# A minibinder along the strand edge of a sporulation protein

A methionine on an exposed strand marked this site, offering its backbone for strand pairing and its side chain for packing. It belonged to the target, a sporulation protein from Bacillota (possibly a single domain), which was paired with a 66-residue minibinder.

Target sequence: MGGLKDKAELLADRLELPPDALAGAVKLTVNGRRRVLIENHCGIITYEDTVIAVDCGGMKAVIRGDELTLGAMDKQDMLITGRILSIEFE

Starting binder: MEKFKYYYIFYKNKDGEIFEKLIKVPRSGRPSSSAIIEIWDLMKEYDGVFFQVDEEDAKEIEEELN

Computed backbone of the complex, before any changes:
């Protein structure tokens, strides 16, 4: 059964997300057009295949694209994957 | 096209006990948004993490949790 090994790997991978040296500031790390890591988020506002909106405190980050999904999330970090077309701050 | 997404939720309560939970949410739309927001509320309270798993892994996790 590969699922138990996969579960342990998924958990370990998520727990190793890099910390931000400047505590409290929102930080977006974009890898290509496939992955956005958001550190120090304030939660999810909208969750759709084509739009994910994230509360970042005094502003909102709006990720638009296709097949967007929330890959992982804890109270500090959020991983969004899919085909990213734009990232806007409002 | 998948109609559902599966999330594995790992969280630790105030007593240090570790809980694991699997949830099934619609792929998109208001019910999916509502479910994700509910998971976020749980995570804020209990210092947890959740991540998406595929259907095969979800079935295996369910077997272990039962």
């Amino acid at each position: 059964m590969g699922g138990l090994k996969d579960k342990a790997e998924l958990l370990a991978d998520r727990l190793e997300l890099p910390p931000d040296a400047l505590a409290g500031a929102v930080k977006l790390t974009v890898n290509g057009r496939r992955r956005v890591l958001i550190e120090n988020h304030c939660g999810i506002i909208t969750y759709e295949d084509t739009v994910i909106a994230v509360d970042c405190g005094g502003m909102k980050a709006v990720i638009r694209g296709d097949e967007l999904t929330l890959g992982a999330m804890d109270k500090q970090d959020m991983l969004i994957t899919g085909r990213i077309l734009s990232i806007e701050f409002e | 096209m998948e109609k559902f997404k599966y999330y594995y939720i790992f969280y630790k309560n105030k007593d240090g006990e570790i809980f694991e939970k699997l949830i099934k949410v619609p792929r998109s739309g208001r019910p999916s948004s509502s479910a994700i927001i509910e998971i976020w509320d749980l995570m804020k309270e209990y210092d947890g993490v959740f991540f998406q798993v595929d259907e095969e892994d979800a079935k295996e996790i369910e077997e272990e949790l039962n």

All structures and outcomes here were computed rather than measured, and real binding may differ.

At the start, the binder's third strand paired with the target backbone, F50 with target M73 and Q52 with target G71. Its first helix lay alongside, setting I36 against target I44 and Y47, and W40 against target H41, C42, G43, M73 and K75. Each variant was compared with the reference, the best design up to that point. All substitutions were in the binder, and target residues are labelled as such.

## The paired strand

The first variant combined I37L, in the first helix, with F51M, in the third strand. I37 had grazed target I44 and I45, while F51 rested on target L11 and A72. Predicted binding improved, and this became the reference. M51 kept both partners and L37 settled against target I44, perhaps a closer hydrophobic fit, although K5 and Y7 lost their hydrogen bonds to target Y47.

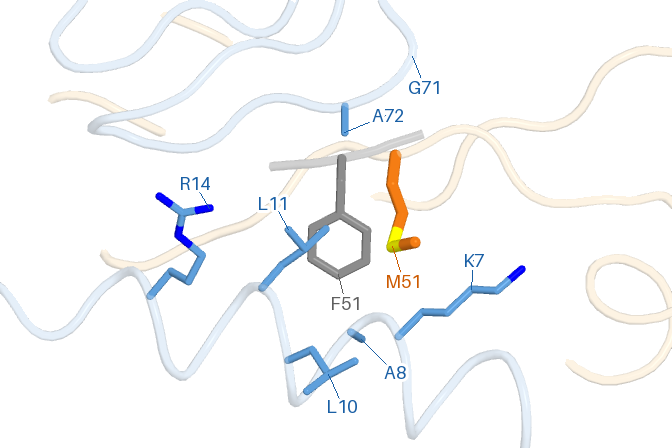
F51M beside target L11 and A72, with the old side chain gray, the new one orange and target residues blue. Throughout, dashed lines are the polar contacts of just the one model drawn; some don't hold up in repeat predictions, and the text doesn't count them.

Next came Q52Y, V53Q and D57T. Q52 had paired with target G71, loop residue V53 had no regular partner, and D57 in the second helix touched target L4. The set was predicted to be unfavorable and was dropped. The binder could not be placed reliably, so the cause stayed uncertain; a bulky tyrosine may have disturbed the pairing.

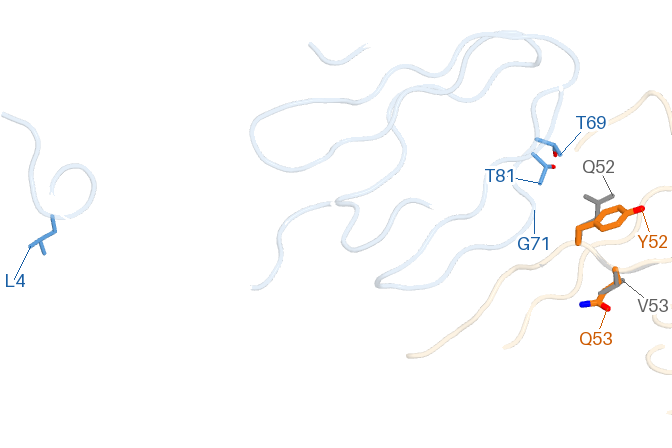
Q52Y and V53Q near target T69 and G71.

V49L and F50S altered the same strand, where V49 had met target L11 and F50 covered target L70 and M73. The expected consequence for complex formation was little change, and the reference stood. L49 made only glancing contacts, but S50 kept the pairing and added a hydrogen bond to the backbone of target M73, possibly offsetting the missing ring.

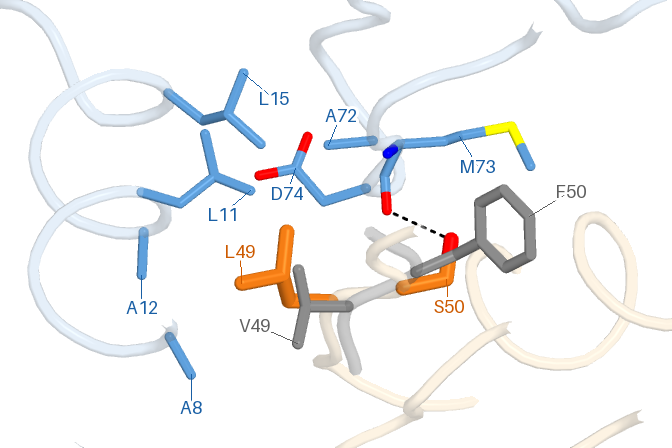
F50S and V49L with target L11, M73 and D74.

## The first helix and its neighbors

S33M came with G48I and E60N. S33 had hydrogen-bonded to the backbone of target Y47, G48 in the third strand skimmed target L15, M73 and D74, and E60 in the second helix had no lasting contact. Modelled binding got worse, and the variant was set aside. No dependable pose emerged, though methionine's lack of a hydrogen-bond donor and crowding at position 48 were both plausible causes.

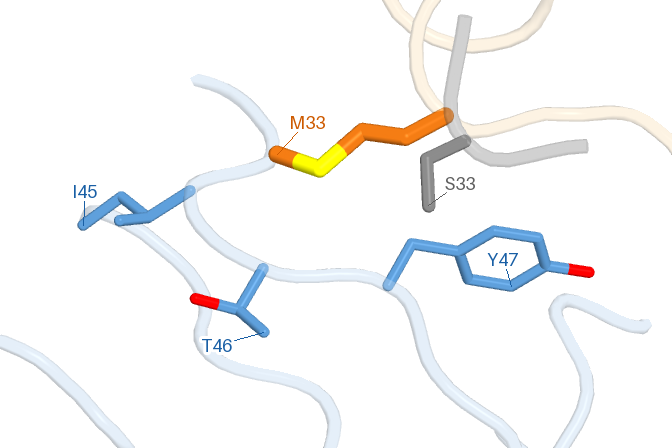
S33M beside target I45, T46 and Y47.

Another variant carried F10V, S33Q and M43L. F10 in the first strand had brushed target A12, S33 held the backbone of target Y47, and M43, farther along the helix, lay against target M73 and D74. The combination was predicted to be strongly favorable and became the reference. Q33 kept the hydrogen bond and also packed against target Y47, L43 retained target M73, and V10 made no steady contact. Glutamine's longer reach may have helped, but no substitution could be credited alone.

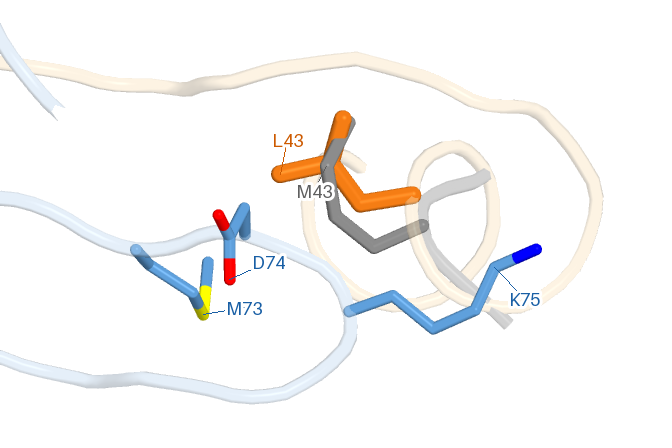
M43L with target M73, D74 and K75.

E20L, Q33M and L43V followed. E20 in the second strand had just reached target L4, Q33 engaged target Y47, and L43 met target M73. The computed consequence was a loss, so none was kept. L20 leaned on target L4, M33 on target I44, I45 and Y47, and V43 on target M73 through K75. That packing apparently did not make up for the missing hydrogen bond and the contacts lost by I36 and L37.

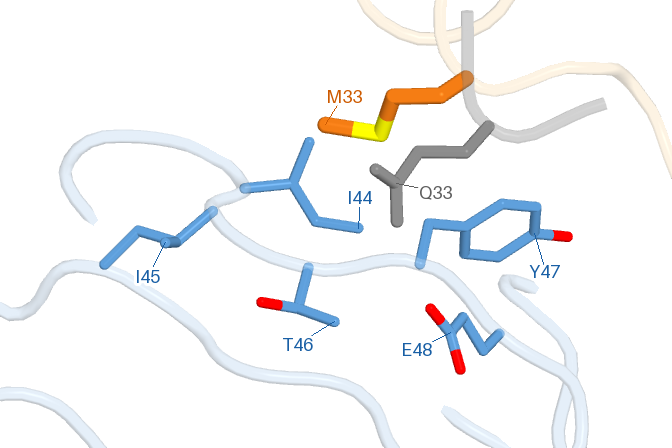
Q33M among target I44, I45 and Y47.

Y8W, M51L and E60Q changed the flank, where Y8 had touched target L4, M51 covered target L11 and A72, and E60 now formed a salt bridge with target K7. Predicted binding stayed about where it was, as did the reference. W8 and Q60 had no stable partners and L51 kept only target A72, suggesting that the lost contacts contributed little.

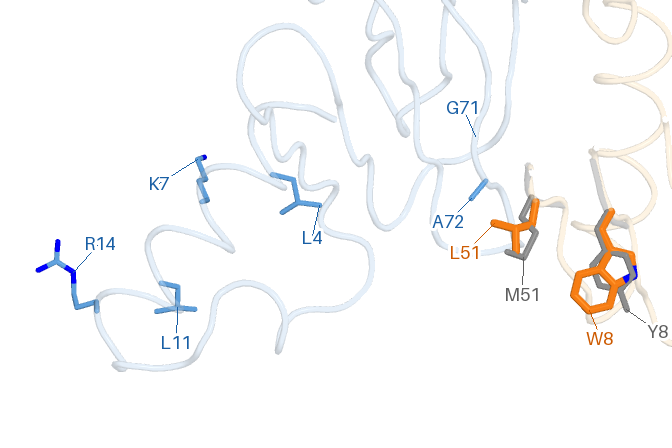
M51L and Y8W near target L4, L11 and A72.

## The hydrophobic center and its borders

I36L, I39L and F50L were made together. I36 had spanned target I44, Y47 and L70, its helix neighbor I39 grazed target M73, and F50 covered target L70 and M73. They were predicted to be strongly unfavorable and were discarded. L36 reached only target Y47, L39 lost contact, and L50 stayed paired with target M73 without packing against it. Shape, perhaps especially isoleucine's branching at position 36, seemed to matter beyond hydrophobicity.

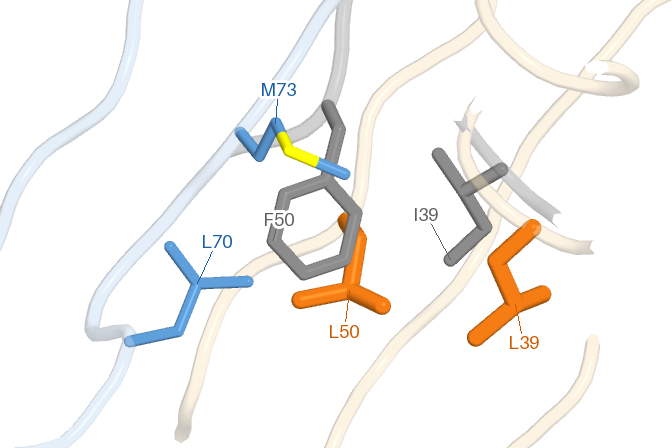
F50L and I39L with target L70 and M73.

R30V arrived with E60W and L65I. Loop residue R30 had lain along target Y47 and D49 and hydrogen-bonded to the backbone of target L68; E60 paired with target K7, and L65 had no steady partner. The modelled result was a loss, and the reference stayed. V30 kept only target Y47, W60 met target K7 and L11, and I65 remained unengaged. Valine's short, nonpolar side chain may have anchored the loop less well.

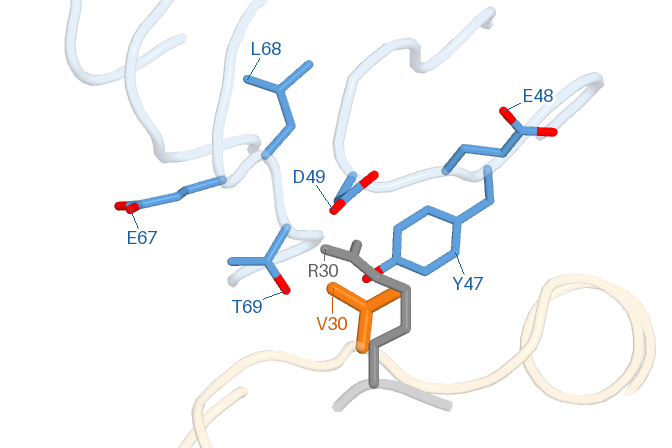
R30V near target Y47, D49 and L68.

W40V and I61Q replaced the tryptophan that stretched from target H41 to M73 and K75, and a second-helix isoleucine touching target K7. Expected binding weakened, and neither was retained. V40 reached target G43, I44 and M73, while Q61 disengaged. Binder K44 picked up target H41, but probably could not replace the broad indole surface.

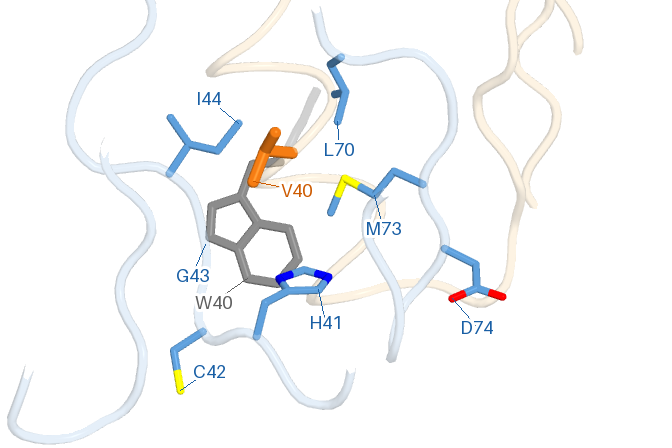
W40V among target H41, G43, I44 and M73.

Then came E20K, G48Y and F50M. E20 and G48 had lightly touched target L4 and D74, respectively, and F50 sat on target L70 and M73. The set was computed to be strongly unfavorable and was left behind. K20 had no steady contact and M50 kept its predecessor's partners, but Y48 pressed against target M73 through K75. The binder shifted and I36 lost target I44 and L70, plausibly because a large ring had replaced glycine.

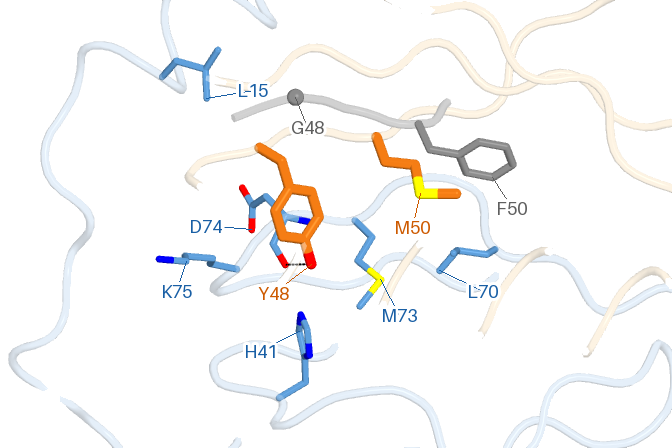
F50M and G48Y with target L70, M73, D74 and K75.

I36T, D47G and F50K changed both I36 and F50, which shared target L70, along with the loop aspartate that formed a salt bridge with target K75. The predicted consequence was a large loss, leaving the reference in place. Without a credible pose, contacts could not explain it. Burying a lysine, making position 36 polar and removing the salt bridge could each have been costly.

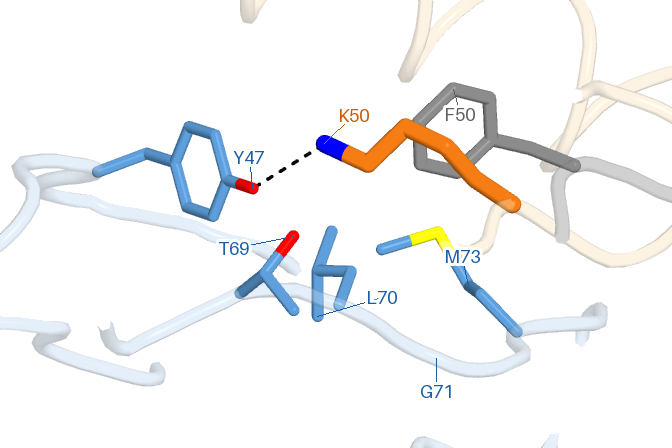
F50K beside target L70 and M73.

## The loops and the rim

L43E was combined with D57N and E64D in the second helix. L43 had rested on target M73, while D57 skimmed target K7 and E64 target G2 through L4. Modelled binding became much worse, and the variant was dropped. E43 still met target M73, N57 reached target L11 and D64 grazed target K7, but D47 lost its salt bridge. A carboxylate probably suited the methionine surface poorly.

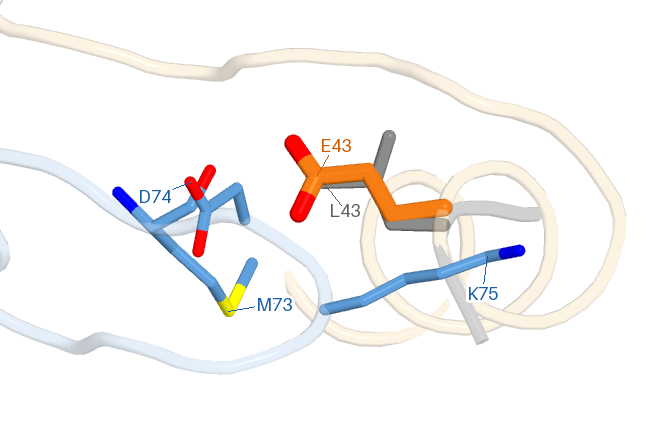
L43E with target M73, D74 and K75.

Y46Q and E64A replaced a loop tyrosine that brushed target K75 and the glutamate near the target's amino terminus. The pair was predicted to be roughly neutral and was not carried forward. Q46 still brushed target K75 and A64 made no regular contact, consistent with both positions being peripheral.

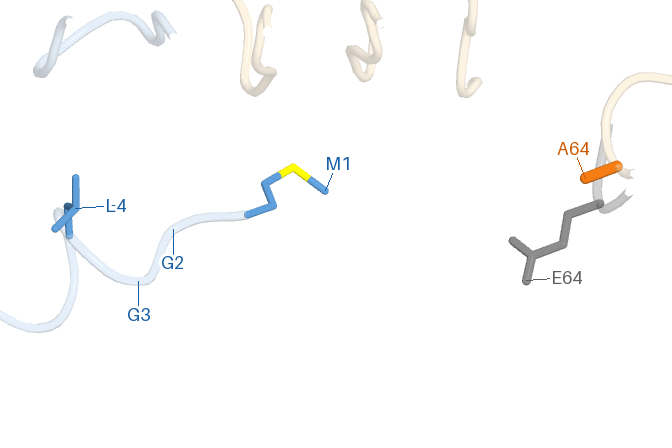
E64A near target M1 through L4.

P31Y and D47L both fell in loops, where P31 had grazed target Y47 and D47 paired with target K75. The expected effect on complex formation was a large loss, so the reference held. Y31 found no steady partner, and L47 turned to target L15. Losing the salt bridge was a likely cause, although R30 also let go of target D49.

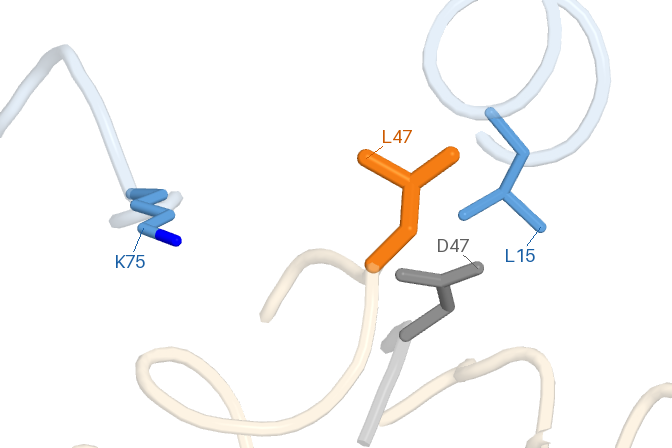
D47L with target L15 and K75.

Y7R and L37P replaced a first-strand tyrosine hydrogen-bonded to target T69 and the leucine on target I44. Computed binding got worse, and both were rejected. Neither new residue held a contact, and Q33 lost its grip on target Y47, as might happen if proline distorted the helix.

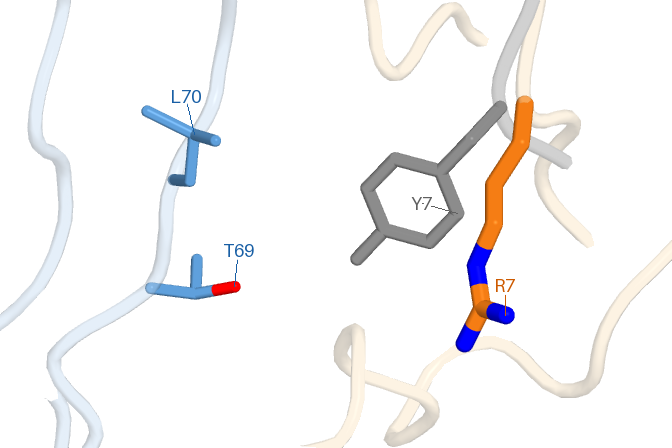
Y7R beside target T69 and L70.

E20K, P31V and Y46N changed residues in light contact with target L4, Y47 and K75, respectively. The combination was predicted to be favorable and became the reference. K20 had no stable partner, while V31 and N46 kept the same faint contacts, so the interface offered no clear explanation.

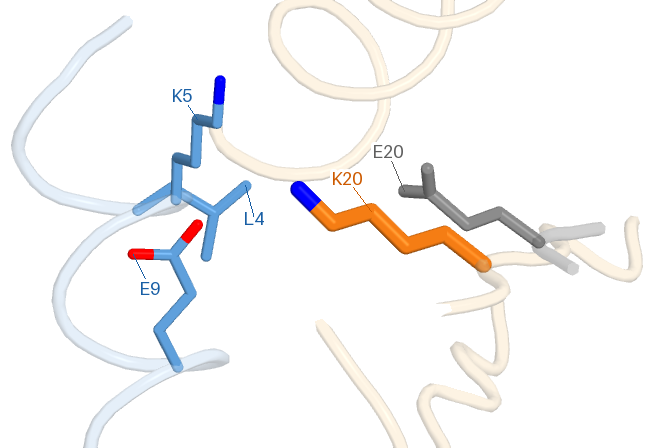
E20K near target L4, K5 and E9.

## The whole interface

That last variant was the best overall, with a confidently modelled interface and far better predicted binding than the start. It carried F10V, E20K, P31V, S33Q, I37L, M43L, Y46N and F51M.

Final binder: MEKFKYYYIVYKNKDGEIFKKLIKVPRSGRVSQSAILEIWDLLKENDGVFMQVDEEDAKEIEEELN

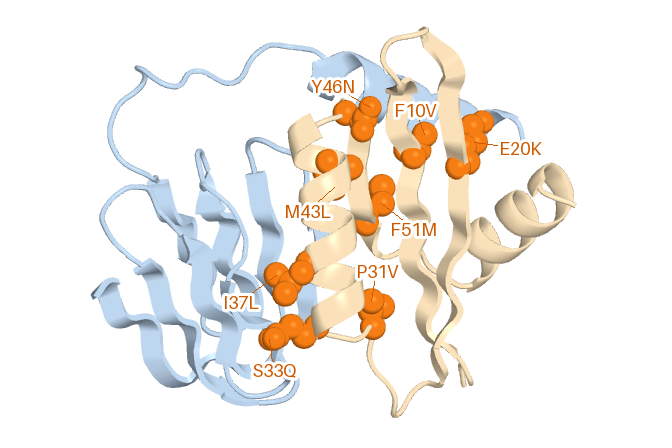
The final complex, with the target pale blue, the binder pale orange and side chains that differ from the start as orange spheres.

Because substitutions came in groups, preferences at single positions remained inferences. The predictions favored a binder strand paired through positions 50 and 52 with target M73 and G71, with M51 over target L11 and A72. Phenylalanine persisted at position 50, though serine was tolerated alongside V49L. Beside the strand, they favored a hydrophobic helix face: isoleucine at 36 across target I44, Y47 and L70, leucines at 37 and 43, and a broad tryptophan at 40. Polar anchors framed this patch, with R30 and Q33 bonding to the target backbone and D47 pairing with target K75.

The predictions disfavored variants with bulk at binder position 48, charge at 43 or 50, proline in the first helix, a reshaped side chain at 36, a small one at 40, or nonpolar replacements for the anchors at 30, 33 and 47.